A nanobody against a Burkholderia pseudomallei phosphopantetheine-binding protein

A tyrosine at the end of a helix was the landmark of this site on the target, a phosphopantetheine-binding protein from Burkholderia pseudomallei. Two arginines preceded it, and the start of another helix lay nearby. The binder was a nanobody of 124 residues. All structures were models, and every effect on binding was judged by computation from the predicted interface, not measured.

Target sequence, possibly a single domain of the protein: WRGGARARTLRRIEGGAQPRGQAARTALQRELADLWERLLQVGQIGVTDDFFVLGGQSLKAIEMVAEVGRRYGVKIQLRQFYENPTIRYLETLLTERA

Starting nanobody: QVQLVESGGGLVQAGGSLRLSCAASERTPNLNLMGWFRQAPGKEREFVAAILRFSGRTDYADSVKGRFTISRDNNKNTISLQMNSLKPEDTAVYYCAAARIPLNLDDEGEYDHWGQGTQVTVSS

Here is the predicted structure of the unmutated complex.
């Protein structure tokens, strides 16, 4: 990563490749990474990667938050997600039941 | 209030098979992780197997890999545990467990709901 000039990778996960940020450690983090990979069509997602740097858009963020709310029963406001648009922060919101 | 009800326990000879089932109440919200633990007399309860609702991914204790298979029917909130090649050391009370948020599948502290257990006895 060089000052945000471009993402390190925008392609699907190639087995054995290392995530750009921290690797998922919990089942929830893996499920969220899988969801983001499908929505963004980008592999090797780490739990500290920024949704919008990965190619996310406002519409996709709305879809992502809605799906997460449906799965885990927690209402996540889009404003909360924009403050820290990472899987790691989503996990804190879901486990705190905010 | 979530209720988990196990069935299928019993007495079986070593080398035999049993199939356990666990049903959750029809109004159970978001049971995204379901699994089985077991406790033999005088021992701590231990992880057996778990399955995730959305991905269908499973995890197994090393002692049961290749012999036990967990499966799930999401429409009925029901899981099953097929136990093959049973050994006397598999004798235990088997508990169904579930969690809303799937973190660490083999950590009993992460499970929110527990059944009352069903006895499995494997005779030599």
């Amino acid at each position: 990563w060089r000052g945000g000039a471009r993402a390190r990778t925008l392609r699907r996960i190639e087995g054995g490749a290392q995530p750009r940020g921290q690797a998922a450690r919990t089942a929830l983090q893996r499920e969220l990474a899988d969801l983001w990979e499908r929505l963004l069509q980008v592999g090797q997602i780490g739990v500290t990667d920024d949704f919008f740097v990965l190619g996310g858009q406002s519409l996709k963020a709305i879809e992502m938050v809605a799906e997460v709310g449906r799965r885990y029963g927690v209402k996540i406001q889009l404003r909360q997600f924009y403050e820290n648009p990472t899987i790691r922060y989503l996990e804190t919101l879901l486990t705190e039941r905010a | 209030q979530v209720q988990l009800v196990e069935s299928g326990g019993g007495l079986v000879q070593a080398g035999g098979s049993l199939r356990l089932s666990c049903a959750a109440s029809e109004r159970t919200p978001n049971l995204n992780l379901m699994g089985w633990f077991r406790q033999a007399p005088g021992k701590e309860r231990e992880f057996v197997a778990a399955i995730l609702r959305f991905s269908g991914r499973t995890d197994y204790a090393d002692s049961v890999k290749g012999r036990f298979t967990i499966s799930r029917d999401n429409n009925k909130n029901t899981i099953s545990l097929q136990m093959n090649s049973l050994k006397p050391e598999d004798t235990a009370v088997y508990y169904c467990a579930a969690a809303r948020i799937p973190l660490n599948l083999d950590d009993e502290g992460e499970y929110d709901h527990w059944g009352q257990g069903t006895q499995v006895t494997v005779s030599s």

Residues were numbered sequentially along each chain, not by an antibody scheme. In the starting model, the nanobody's N32 in CDR1 and R100, I101 and P102 in CDR3 gathered around the target's tyrosine, Y72. CDR3 also made backbone hydrogen bonds to the target's A27 and L28, while CDR2 reached the target's A27, R30 and R71. Each round made substitutions in the nanobody and compared the result with the reference, the best design up to that point.

Round 1 made I101P in CDR3, where the isoleucine had packed against the target's Y72. The variant was predicted to bind far worse, and it could not be placed on the target with confidence. Proline restricts the backbone and offers less nonpolar reach than isoleucine, and either difference could have unsettled the loop.

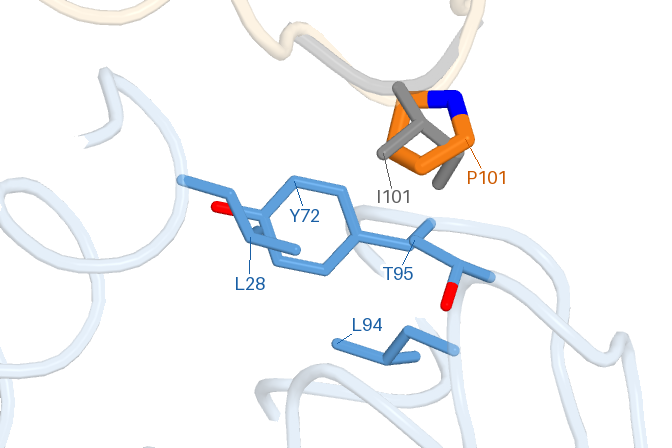
I101P laid onto the reference pose near the target's L28, Y72, L94 and T95, with the old side chain gray, the new one orange and target residues blue. In every panel, a dashed line is a polar contact in that particular model; the text counts only contacts that most of the models share.

Round 2 tried P102Y. This CDR3 proline had rested on the target's Y72 and shared a backbone hydrogen bond with its L28. Predicted affinity fell sharply. The tyrosine packed on the target's A27 and hydrogen-bonded to E31 but kept neither of the proline's contacts, and the nanobody's N32 also stopped packing on Y72. Despite some gains elsewhere, the small, rigid proline probably held the loop against the target in a way the larger residue could not.

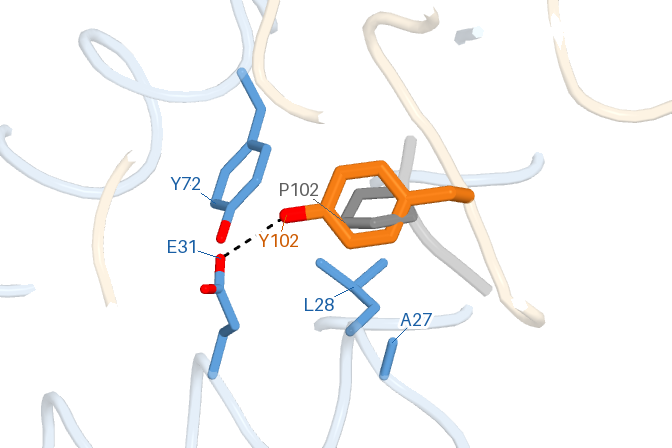
P102Y with the target's A27, L28, E31 and Y72.

In round 3, F54S replaced a CDR2 phenylalanine that lay against the target's R71. This was expected to reduce affinity. Serine still touched R71, and the nanobody's S55 and R57 gained polar contacts with the target's E31 and, for R57, D34. However, N32 lost its hydrogen bond to the R71 backbone and L52 left the target's A27. An aromatic ring can cover much more of an arginine than serine can, which may have helped seat the neighbouring residues.

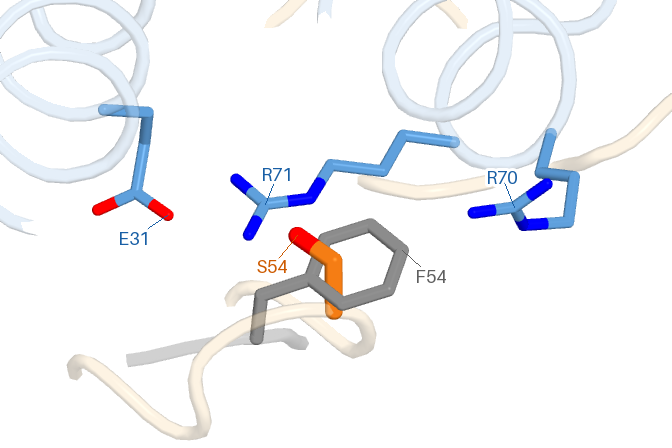
F54S with the target's E31, R70 and R71.

Round 4 introduced L52F at a CDR2 leucine that packed on the target's A27. A large decrease in predicted affinity followed. Phenylalanine reached both A27 and E31, and other contacts formed nearby, but the nanobody's P102 no longer packed on Y72. The ring may have been too bulky for this spot, displacing CDR3.

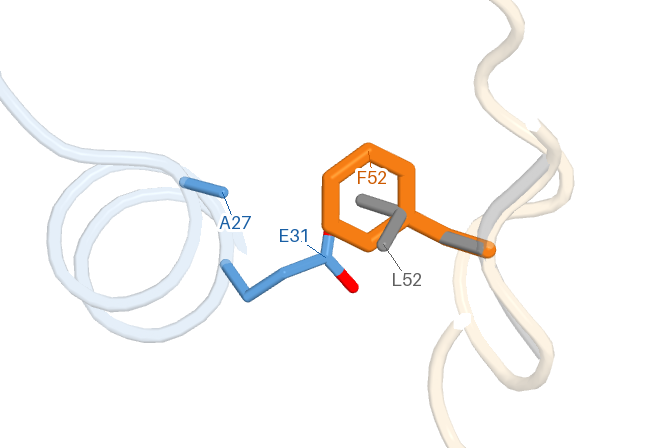
L52F near the target's A27 and E31, with the old binder laid onto the new pose.

Round 5 combined R57K in CDR2 with L105E in CDR3. The arginine had sat near the target's like-charged R30, and the leucine had only grazed A27. Predicted affinity was essentially unchanged, so the starting design remained the reference. Lysine found no lasting contact, while glutamate packed on A27 and formed a salt bridge with R30. The nanobody's S55 also gained hydrogen bonds to E31. Exposed charge pairs compete with water, which might explain the lack of a net benefit.

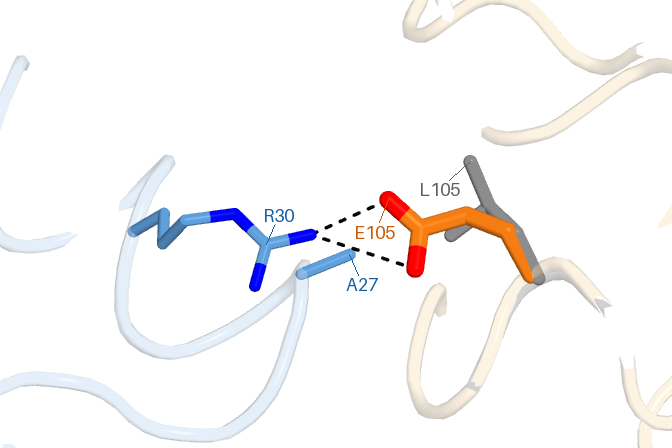
L105E with the target's A27 and R30.

Round 6 paired R100L with I101D in CDR3. The arginine had hydrogen-bonded to the backbone of the target's Y72 and lain against its like-charged R97, and the isoleucine had packed on Y72. The pair was expected to reduce affinity greatly, and no reliable pose emerged. Leucine has no side-chain hydrogen-bond donor, and aspartate put a charge where a nonpolar contact had been. Either could have been responsible.

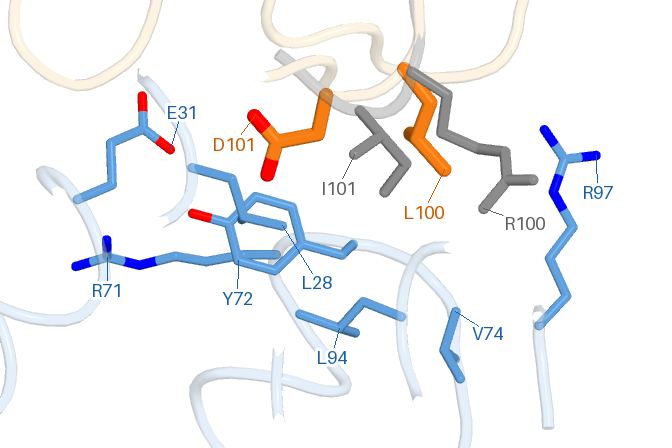
R100L and I101D laid onto the reference pose among the target's L28, E31, R71, Y72, V74, L94 and R97.

Round 7 shortened the isoleucine on the target's Y72 with I101A. This variant was predicted to bind much worse and likewise lacked a trustworthy pose. Alanine brings neither a charge nor proline's backbone constraint, so the simplest reading of all the substitutions at 101 was that the position needed isoleucine's nonpolar bulk.

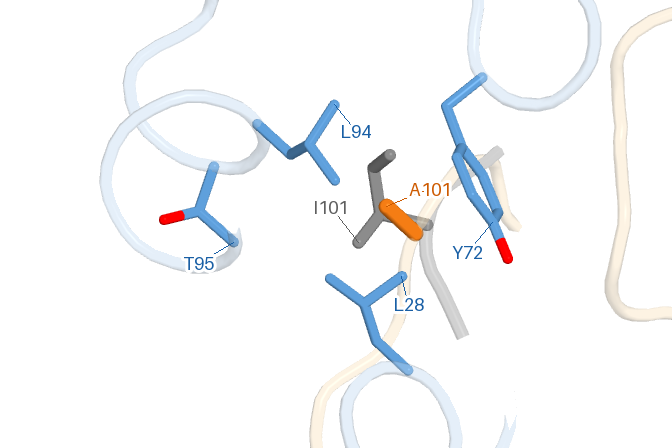
I101A laid onto the reference pose near the target's L28, Y72, L94 and T95.

Round 8 made F54L and R100Y, changing the ring on the target's R71 and the arginine bonded to the Y72 backbone. Predicted affinity decreased steeply, and the binding position became uncertain. The loss of either contact was a plausible cause. Both variants without R100 had fared badly, but each carried a second substitution, so its own importance was not established.

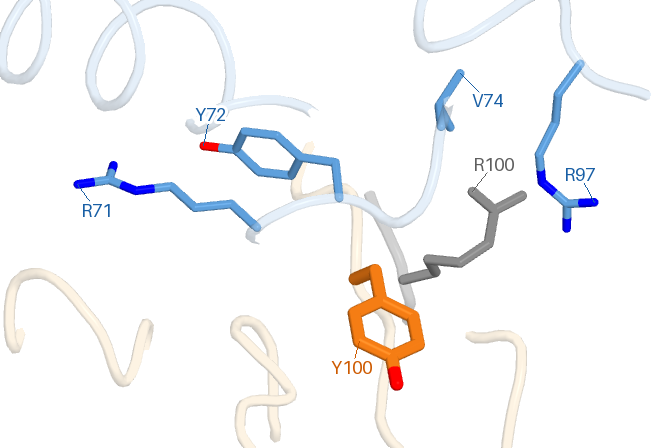
R100Y with the target's R71, Y72, V74 and R97.

In round 9, N32V in CDR1 was joined with L52F. The asparagine had hydrogen-bonded to the backbone of the target's R71 and packed on Y72, and the leucine had touched A27. The combination was predicted to bind far worse, with no dependable model of the complex. Valine cannot make asparagine's side-chain hydrogen bond, but L52F had already been very costly alone, so the share due to N32V was unclear.

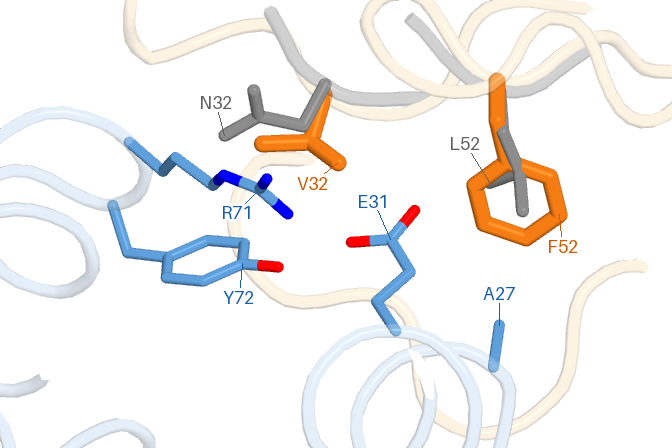
N32V and L52F laid onto the reference pose near the target's A27, E31, R71 and Y72.

Round 10 tested N30Q in CDR1 and N104Y in CDR3. The first asparagine had only brushed the target's R70, R71 and G73, and the second its R25 and T26. Together the substitutions were expected to enhance affinity, and this design became the reference. Glutamine now packed on R71 and tyrosine on T26, while the nanobody's R100 picked up the target's A98. Longer side chains seemed to close gaps at the edges of the interface, though their effects could not be separated.

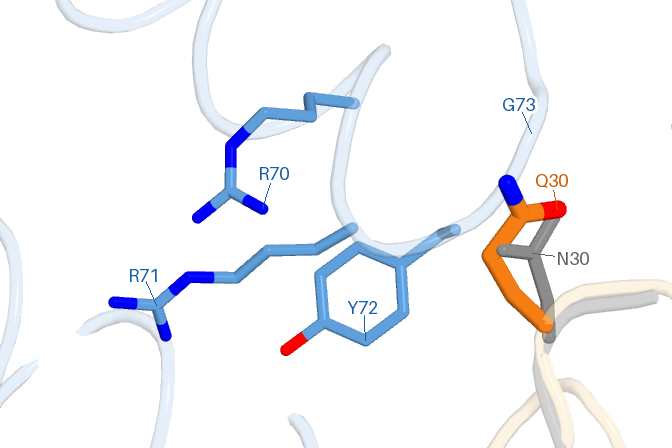
N30Q with the target's R70, R71, Y72 and G73.

Round 11 enlarged the CDR2 ring on the target's R71 with F54W. Predicted affinity stayed about level, and the reference was kept. Tryptophan still lay against R71, while the nanobody's R100 lost packing on Y72 and A98. The position apparently had room for a bigger aromatic without profiting from it.

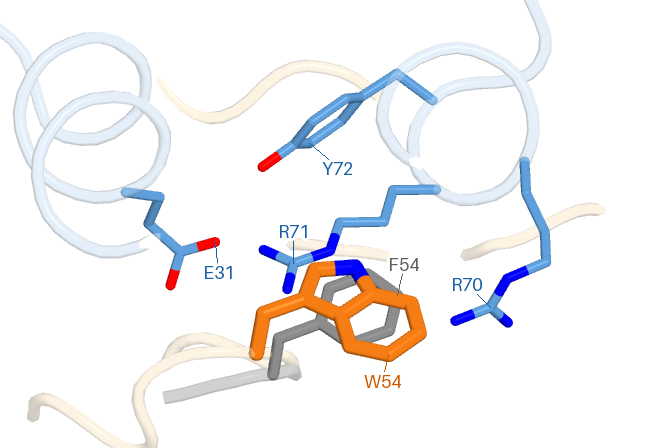
F54W with the target's E31, R70, R71 and Y72.

Round 12 made F54Y and R57S in CDR2. In the reference, F54 packed on the target's R71, and R57 lay against R30 while forming a salt bridge with D34. The variant was predicted to bind about as well and was not carried forward. Tyrosine preserved the R71 contact, consistent with a general preference for a ring there. Serine had no stable partner, so relief from repulsion by R30 may have offset the lost salt bridge.

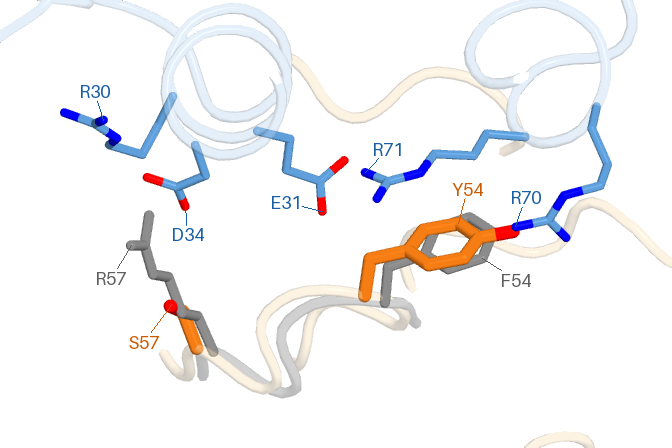
F54Y and R57S with the target's R30, E31, D34, R70 and R71.

Round 13 paired R57Y with E110D. The arginine had again been next to the target's R30 and D34, whereas the CDR3 glutamate had no regular contact with the target. Predicted affinity increased, making this the new reference. Neither new side chain held a contact of its own, although the nanobody's P102 gained packing on A27 and R100 let go of A98. The contacts did not explain the gain or assign it to either substitution.

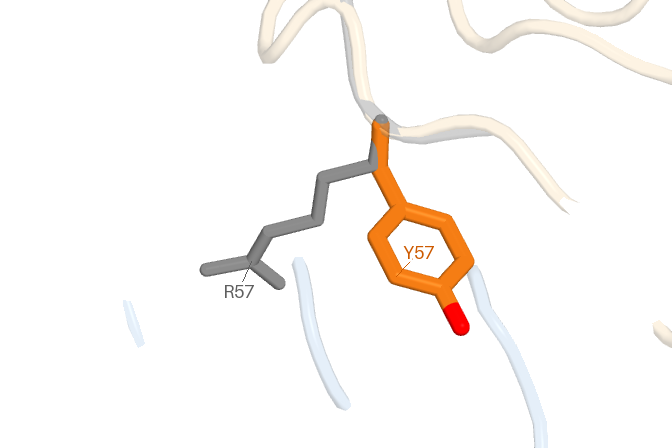
R57Y, with the old binder laid onto the new pose and no target residue near enough to draw.

Round 14 made L33A, trimming a CDR1 leucine that had no lasting contact with the target. The variant was predicted to bind better and took over as the reference. Alanine made no contact either, but the pose shifted. The backbones of the nanobody's F54 and S55 now hydrogen-bonded to the target's E31, and F54 also packed on it, while P102 lost packing on L28 and Y72. Removing bulk within the nanobody probably let CDR2 settle against E31.

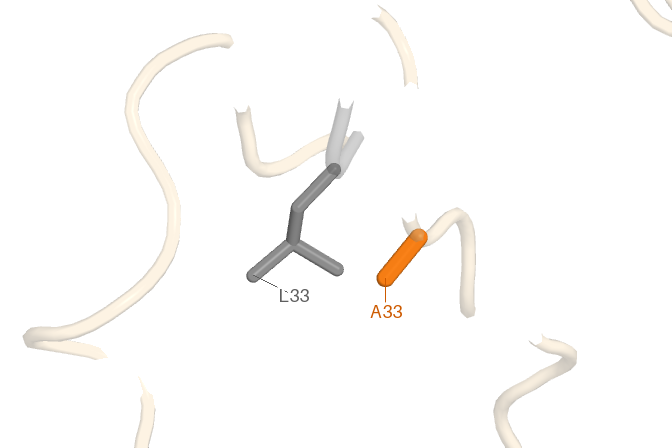
L33A, with no target residue close enough to be shown.

Round 15 put P29F into CDR1, at a proline that did not regularly touch the target. The substitution was expected to reduce affinity substantially. Phenylalanine found no partner, and the nanobody's F54 lost its packing on E31. So small a change in contacts hardly accounted for the result, but the proline may have maintained the shape of CDR1.

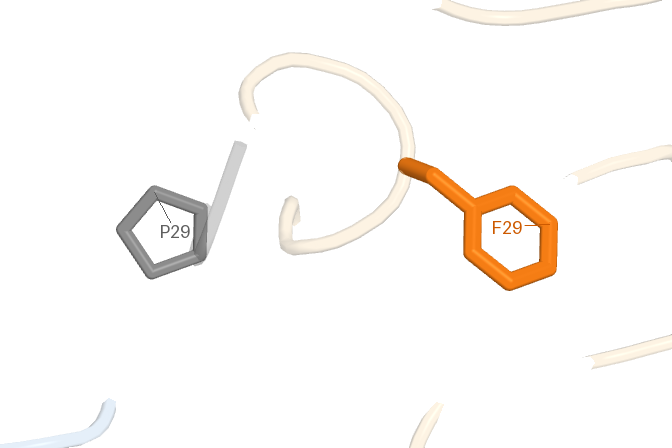
P29F, with the old binder laid onto the new pose and no target residue within drawing range.

Round 16 tried T28S at a CDR1 threonine with no sustained target contact. Predicted affinity was much the same, and the reference stood. Serine also stayed clear of the target, suggesting that the missing methyl group mattered little.

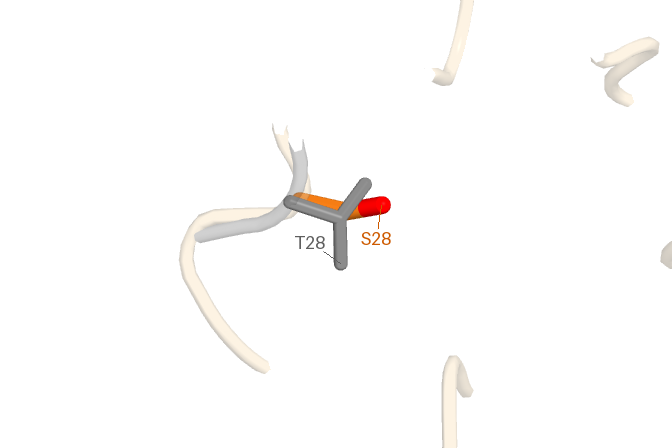
T28S, with no target residue nearby to display.

The best design was that of round 14, carrying N30Q, L33A, R57Y, N104Y and E110D. It was predicted to bind far better than the starting nanobody, and its interface was modelled with confidence.

Final nanobody: QVQLVESGGGLVQAGGSLRLSCAASERTPQLNAMGWFRQAPGKEREFVAAILRFSGYTDYADSVKGRFTISRDNNKNTISLQMNSLKPEDTAVYYCAAARIPLYLDDEGDYDHWGQGTQVTVSS

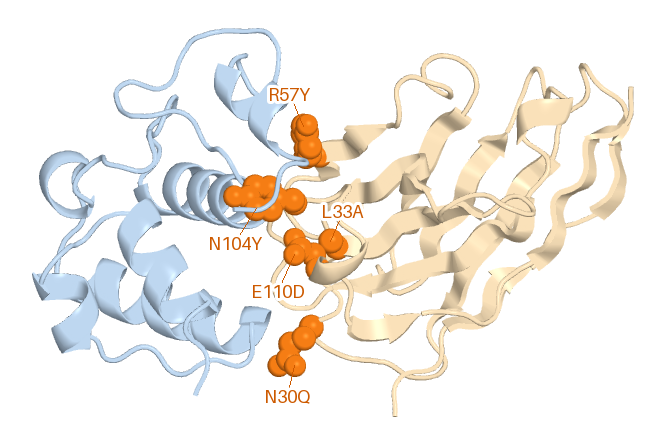
The final complex, with the target pale blue, the nanobody pale orange and side chains that differ from the start as orange spheres.

Overall, the predictions favored a binder that surrounded the target's R71 and Y72 while holding the helix start at T26 to L28. On the nanobody, this meant a bulky nonpolar I101 against Y72, an aromatic at 54 against R71, and P102 and L103 making backbone hydrogen bonds to L28 and A27. N32 and R100 supplied hydrogen bonds to the R71 and Y72 backbone, though neither was tested alone. A small residue at 33 was favored, apparently letting the CDR2 backbone engage the target's E31. The larger Q30 and Y104 were favored as a pair at the edges, as were Y57 and D110, with Y57 resting on the target's R30 in the final model. The predictions argued against shrinking 101, putting serine at 54, putting phenylalanine at 52, and replacing the prolines at 29 or 102 with aromatics. Variants that added salt bridges to the target's R30, E31 or D34 did not reliably raise predicted affinity.